User: A cysteine, held in a strand between a leucine and a methionine, is the oddest feature of the site I want a nanobody to cover. The site also has lysine and aspartates nearby, and prolines in its loops. The target is Csx3, a CRISPR-associated protein from Prosthecochloris marina, possibly one domain of it.
Target sequence: MEVYKIDLENNNILQLCMGDVPAQNDVLVQTVEKKLDELIAAKKIYGGEIIKINGPATLPIAFVLAHKLNHLYEAVAMYDPKLSKYVIVITHGPKYRVGDLVD
Starting nanobody: DVQLVESGGGLVQAGGSLGLSCAASGTISSINQMGWYRQAPGKQREMVATSAGGFRPNYADSAKGRFTISRDNAKNTVYLQMNSLKPEDTAVYYCNYIAIDLFDGYDVYWGQGTQVTVSS
What should I know before changing anything?

Model: Both chains are numbered sequentially, so the nanobody numbers follow no antibody scheme. The structures and the effects on binding are all computed, read from how a structure prediction model scores the interface; nothing here is measured. The starting nanobody has no confidently predicted placement on the target, so its contacts can't be listed yet. Each round changes the best sequence so far, which I'll call the parent sequence.

User: Start in CDR2 of the nanobody, with F55S, which swaps a large aromatic ring for a small hydroxyl. Which way does predicted binding move?

Model: Downward: binding is predicted to deteriorate, so the parent sequence keeps Phe55. Neither version has a trustworthy placement, so no contact can explain the drop. Serine does give up most of phenylalanine's greasy surface, which is a plausible but untested reason.

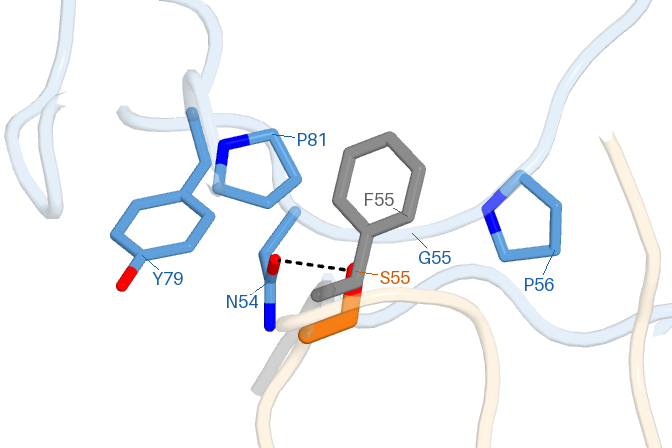
Close-up of F55S, with the old side chain gray, the new one orange, and the target's Asn54, Gly55, Pro56, Tyr79 and Pro81 blue. In every panel, a dashed line is a polar contact in that particular model; the description keeps to bonds found in a majority of the models.

User: Three residues along CDR2 is a polar asparagine. Could N58F cost the binder some of its grip on the target?

Model: No, the predicted grip tightens, and by a large margin. N58F joins the parent sequence. The complex now has a readable interface, in which the nanobody's Phe58 packs against the target's Lys5, Asp7, Gln15, Leu16 and Cys17. Asn58 had no reliable contacts to compare. The likely gain is a broad aromatic surface over the strands around that cysteine.

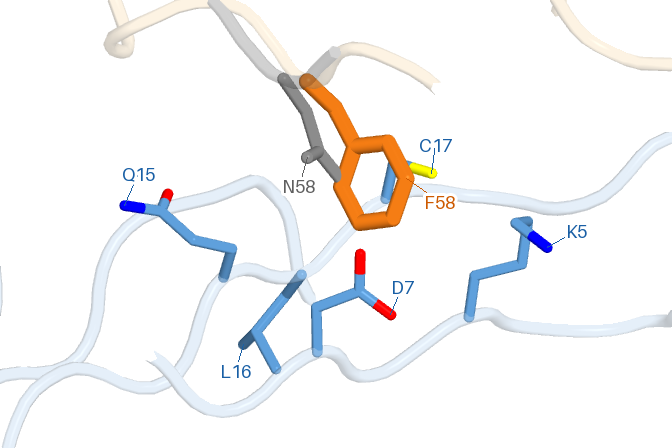
Close-up of N58F, with the target's Lys5, Asp7, Gln15, Leu16 and Cys17.

User: Now two CDR2 mutations together, R56N and F58T, both to smaller polar residues. Do they make the binder stickier to the target?

Model: No, far less sticky, according to the prediction, and the parent sequence stays as it is. In the parent, the backbone of Arg56 hydrogen-bonds to the target's Asn54, while its side chain packs on Asn54, Tyr79 and Tyr86. Phe58 covers the strands around Cys17. With both residues changed, the confident placement disappears. Losing two large side chains at once probably matters, but this round can't divide the blame between them.

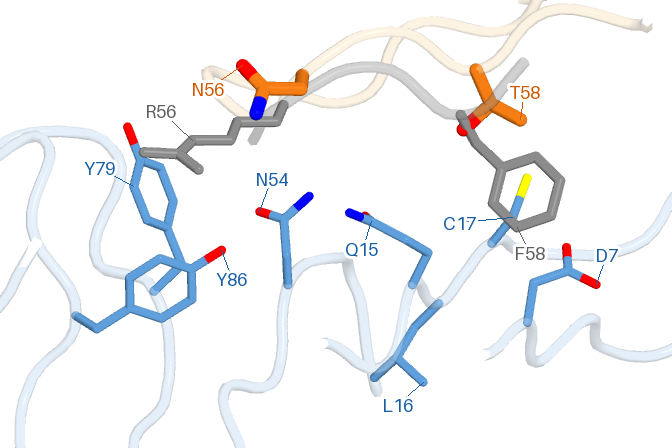
Close-up of R56N and F58T, with the target's Asp7, Gln15, Leu16, Cys17, Asn54, Tyr79 and Tyr86.

User: Over to CDR3, where V108A trims a small greasy side chain. What direction does binding take?

Model: Downward, in the prediction, so Val108 stays. Both valine and alanine pack on the target's Pro22, and the alanine version even shows a new salt bridge between the nanobody's Arg45 and the target's Asp20. The listed contacts therefore don't account for the loss. Alanine's smaller surface against the proline may contribute.

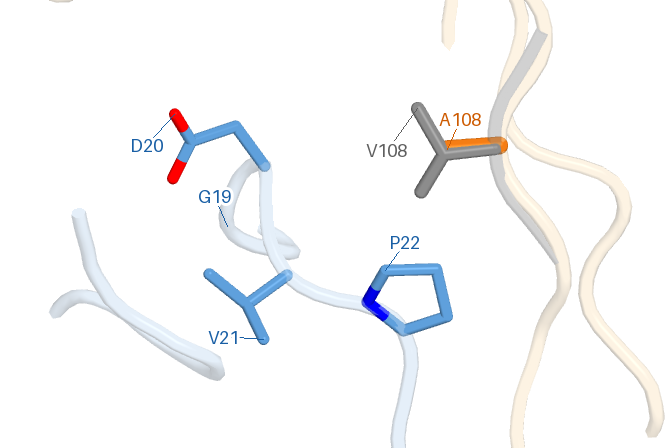
Close-up of V108A, with the target's Gly19, Asp20, Val21 and Pro22.

User: Also in CDR3, could Y106R, an aromatic ring traded for a long positive chain, cost the binder some of its grip?

Model: No, the predicted grip stays about as before, and the parent sequence keeps Tyr106. That is notable, because the tyrosine looks busy. Its side chain hydrogen-bonds to the backbone of the target's Val3, Gly19 and Val21, and it packs on Met18, Val21, Pro22 and Leu28. Its backbone also pairs with that of Ala23. Arginine keeps the bonds to Val3 and Val21 and the packing on Met18, but loses the rest. Perhaps those retained polar contacts are enough to compensate.

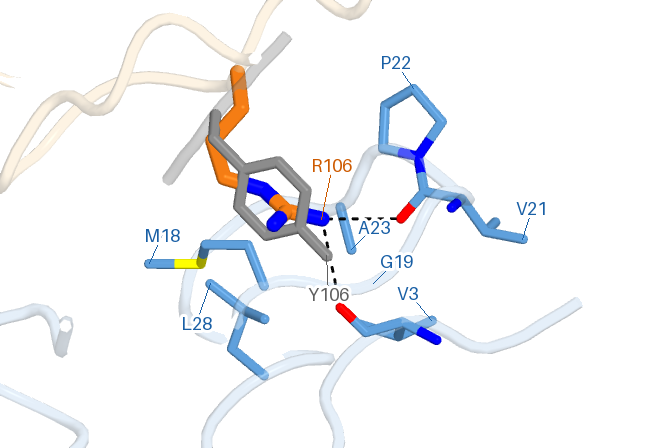
Close-up of Y106R, with the target's Val3, Met18, Gly19, Val21, Pro22, Ala23 and Leu28.

User: Back to CDR2 for R56S on its own. Does it make the binder stickier?

Model: No, less sticky, by the model's reckoning; Arg56 stays. Serine still hydrogen-bonds to the target's Asn54, now through its side chain, but the packing on Asn54, Tyr79 and Tyr86 is gone. The simplest inference is that serine is too short to cover the two tyrosines as arginine's long chain does.

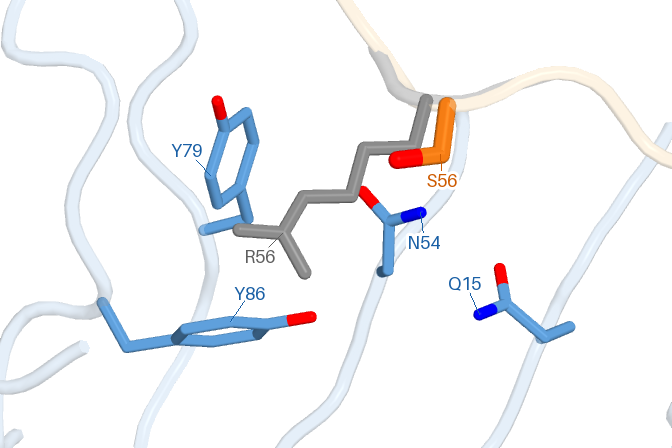
Close-up of R56S, with the target's Gln15, Asn54, Tyr79 and Tyr86.

User: Position 108 again, this time V108P, which brings in a stiff ring. Which way does binding go?

Model: Upward: binding is predicted to improve, and V108P joins the parent sequence. Pro108 packs on the target's Asp20 as well as Pro22, and the neighboring Asp107 now packs on Pro22 too. Tyr106 gives up its own contact with that proline. Arg45 forms a salt bridge with Asp20, but the weaker alanine version had that as well, so it can't be the whole story. Proline's fuller nonpolar surface is a reasonable explanation.

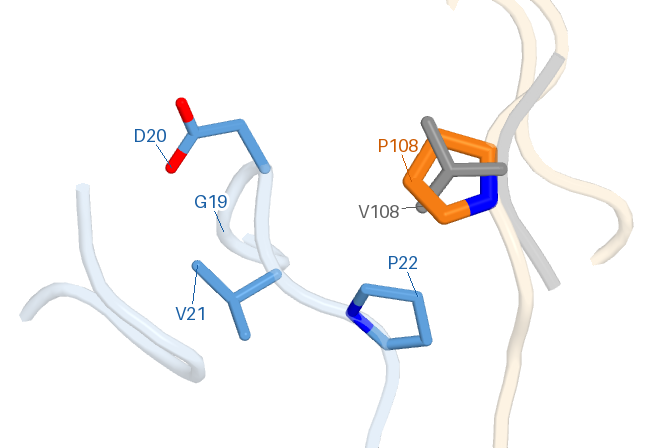
Close-up of V108P, with the target's Gly19, Asp20, Val21 and Pro22.

User: Could L102H, which puts a more polar ring in CDR3, cost the binder some of its grip?

Model: Yes, the grip is predicted to loosen, and Leu102 stays. In the parent sequence, Leu102 pairs backbone to backbone with the target's Leu59 and also packs its side chain on it. Histidine keeps the backbone pairing but loses the packing. A new hydrogen bond from the nanobody's Arg56 to the target's Tyr86 doesn't make up the difference. Histidine's polarity probably suits a leucine partner less well.

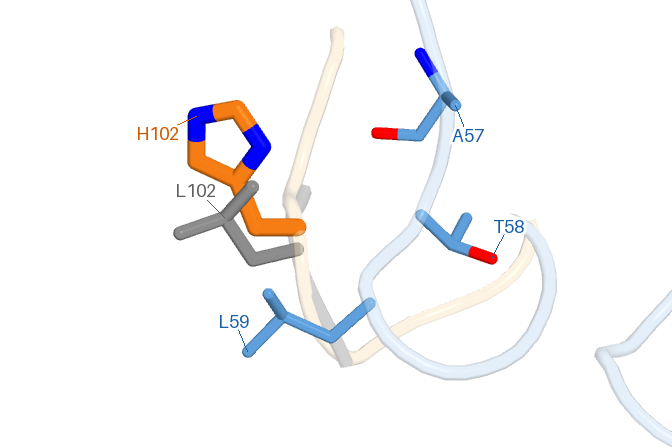
Close-up of L102H, with the target's Ala57, Thr58 and Leu59.

User: In CDR1, I28L merely rearranges a greasy side chain. Is the binder any stickier for it?

Model: No, about equally sticky in the prediction, so Ile28 is kept. Neither residue makes a steady contact with the target, and the two are alike in size and greasiness. That fits the flat result.

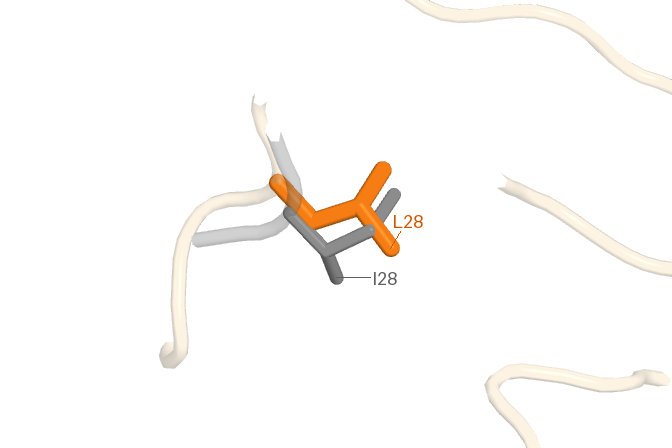
Close-up of I28L, with no target residue close enough to be drawn.

User: What about F58Y, which adds just a hydroxyl to the CDR2 ring? Which direction?

Model: No clear direction: predicted binding is about the same, and Phe58 stays. Tyrosine still packs on the target's Lys5, Asp7, Gln15 and Cys17. It loses Leu16 but gains a hydrogen bond to Asp7. The nanobody's Asp61 also no longer sits close to Asp7, a neighbor of like charge. The new polar contact may roughly offset the lost packing.

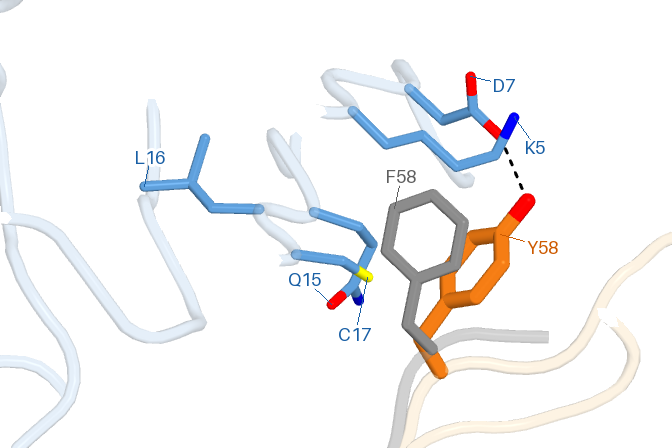
Close-up of F58Y, with the target's Lys5, Asp7, Gln15, Leu16 and Cys17.

User: And F58N, which removes the ring and returns the starting residue? Could that cost grip?

Model: Yes, a great deal of it, by prediction, and the parent sequence is unchanged. Asn58 only grazes the target's Asp7, Gln15, Leu16 and Cys17, and Lys5 is lost altogether. The nanobody's Thr50 picks up packing on Cys17, but the side chain of Tyr37 loses its hydrogen bond to the backbone of Asp20. Asparagine is probably too small and too polar to replace the ring here.

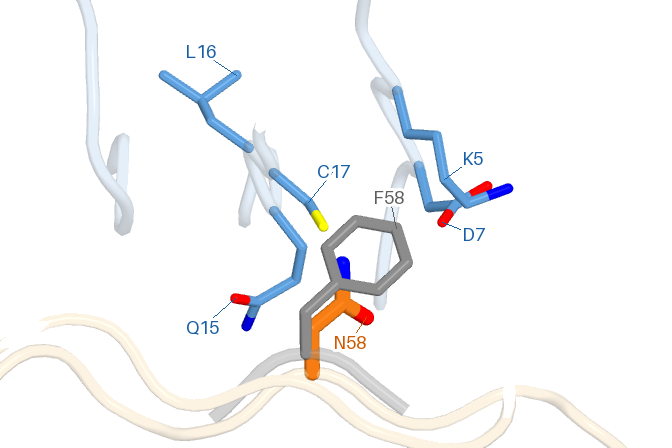
Close-up of F58N, with the target's Lys5, Asp7, Gln15, Leu16 and Cys17.

User: F58L keeps the grease but not the aromatic ring. Stickier or not?

Model: Less sticky, the model predicts, so Phe58 remains. Leucine packs only on the target's Gln15 and Cys17, and the bond from Tyr37 to the backbone of Asp20 is lost again. The drop is smaller than with asparagine, which suggests that greasiness helps but doesn't replace the breadth of an aromatic ring. As with tyrosine and asparagine, Asp61 is no longer close to Asp7, so easing that clash of charges isn't enough by itself to improve the design.

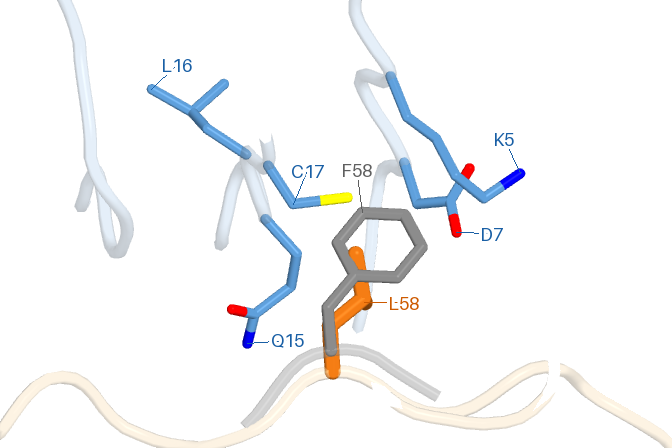
Close-up of F58L, with the target's Lys5, Asp7, Gln15, Leu16 and Cys17.

User: In CDR3, D101E keeps the negative charge and lengthens the side chain. Where does binding go?

Model: Downward, in the prediction; Asp101 stays. Both residues make only a slight contact with the target's Thr58, so the contacts don't explain the loss. All that can be said is that the longer acid isn't favored.

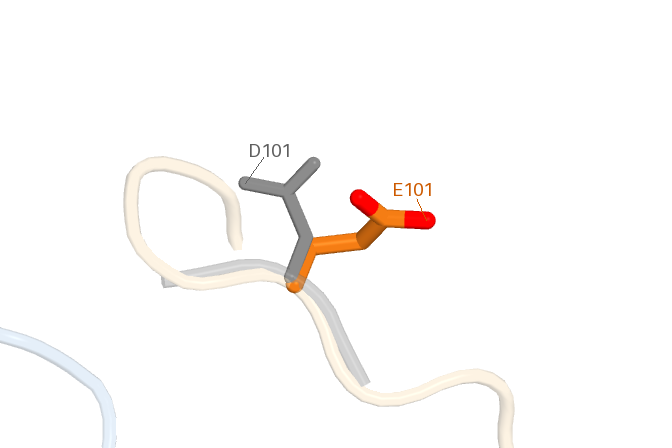
Close-up of D101E, with no target residue close enough to be drawn.

User: G54Y gives CDR2 a large ring where it had no side chain. Could that cost grip?

Model: Yes, the predicted grip loosens, and Gly54 stays. The glycine lightly touches the target's Tyr79 and Pro81, whereas the tyrosine packs properly on Pro81. A better local contact thus comes with a worse overall result, which the contacts leave unexplained. Glycine's flexibility or small size may matter here.

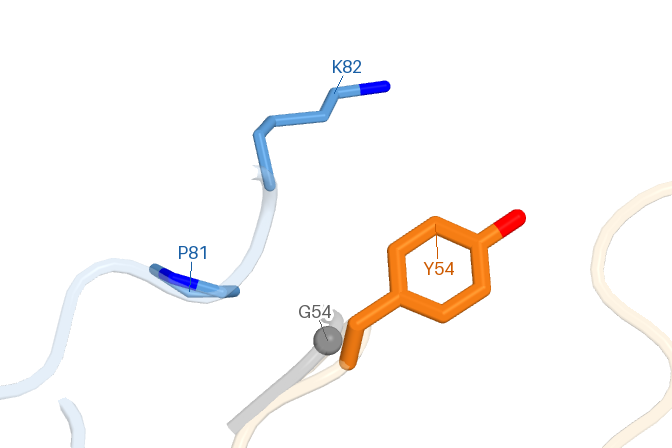
Close-up of G54Y, with the target's Pro81 and Lys82.

User: Does Y59L, just beyond the important ring in CDR2, make the binder stickier?

Model: No, about equally sticky, as far as the model can tell, so Tyr59 stays. Tyrosine and leucine alike have only a faint contact with the target's Asp7. With so little at stake in either version, a flat result is unsurprising.

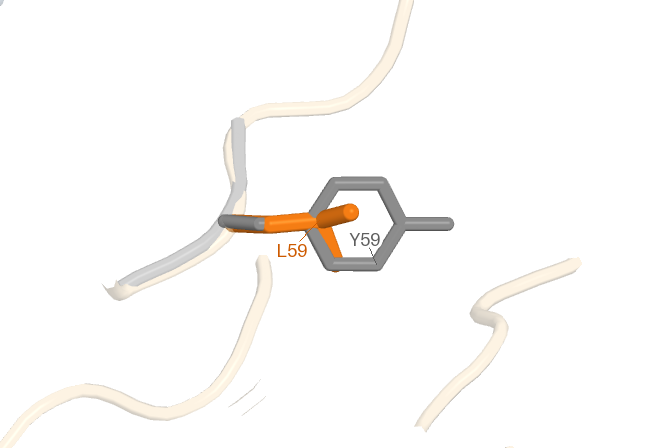
Close-up of Y59L, with no target residue close enough to be drawn.

User: In CDR1, I31F swaps a branched greasy residue for an aromatic one. Which direction?

Model: Upward: binding is predicted to improve, and I31F joins the parent sequence. Ile31 has no steady contact with the target, while Phe31 packs on Pro56. A flat aromatic ring is generally a good partner for proline, and that probably helps.

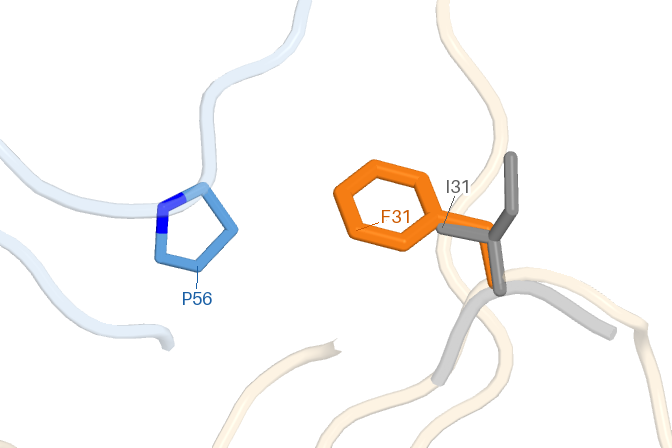
Close-up of I31F, with the target's Pro56.

User: Next, a pair: G53T in CDR2 with Y106K in CDR3. Could they cost the binder some grip?

Model: No, the grip is predicted to tighten, and both mutations join the parent sequence. The reason is unclear. Thr53 only brushes the target's Pro81, and Lys106 has no steady contact, having lost tyrosine's bonds to the backbone of Val3 and Gly19, its packing and its backbone pairing with Ala23. Pro108 also stops packing on Asp20. Elsewhere, the nanobody's Lys64 gains a salt bridge with the target's Asp7, a favorable pairing of charges that may help. Neither mutation can be credited separately.

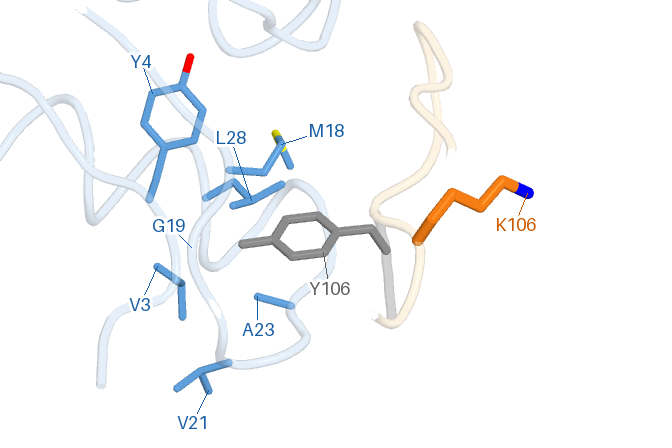
Close-up of Y106K, from the G53T and Y106K pair, with the target's Val3, Tyr4, Met18, Gly19, Val21, Ala23 and Leu28.

User: So which sequence comes out best?

Model: The one carrying N58F, V108P, I31F, G53T and Y106K. It is predicted to bind far better than the starting nanobody, with a confident interface, though whether it really binds is unknown.
Best design: DVQLVESGGGLVQAGGSLGLSCAASGTISSFNQMGWYRQAPGKQREMVATSATGFRPFYADSAKGRFTISRDNAKNTVYLQMNSLKPEDTAVYYCNYIAIDLFDGKDPYWGQGTQVTVSS

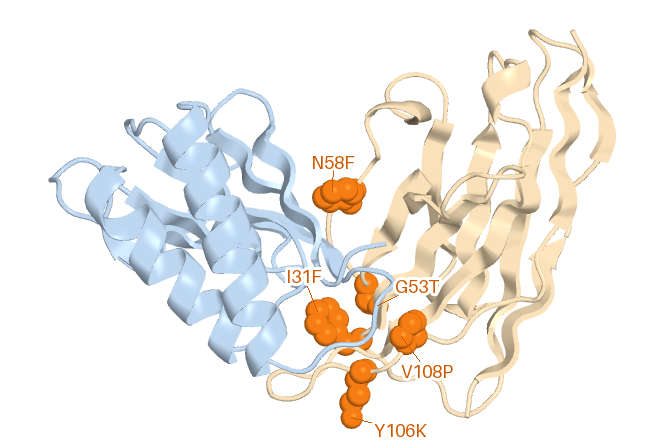
The whole final complex, with the target pale blue, the binder pale orange, and the side chains that differ from the start shown as orange spheres.

User: What does this target want from a binder, then?

Model: The predictions favor a broad aromatic residue at nanobody position 58, over the target's Lys5, Asp7, Gln15, Leu16 and Cys17. Phenylalanine and tyrosine do about equally well, leucine is weaker, and asparagine is much weaker. Threonine was tried only alongside R56N, so its own effect is unknown.

Around that center, position 56 favors a long arginine against Tyr79 and Tyr86 over a short serine. Position 102 favors greasy leucine on Leu59 over histidine. The target's prolines favor nonpolar partners: Phe31 on Pro56, and Pro108 on Pro22, where proline beats valine and valine beats alanine. Phe55 is also preferred to serine, and in the final model it packs on Pro56, Tyr79 and Pro81.

The target's acids suit positive partners, as in the modelled salt bridges from Arg45 to Asp20 and Lys64 to Asp7. Asp61 remains uncomfortably close to Asp7, though relieving that alone brought no predicted gain.

Avoid small or polar replacements at 58, a bulky tyrosine at 54, and glutamate at 101, though the contacts don't explain those last two. Position 106 tolerates arginine, and its lysine arrived in a favorable pair, so its separate value stays open. Above all, don't judge a mutation by its own contacts alone: G54Y gained packing and was still predicted to bind less well.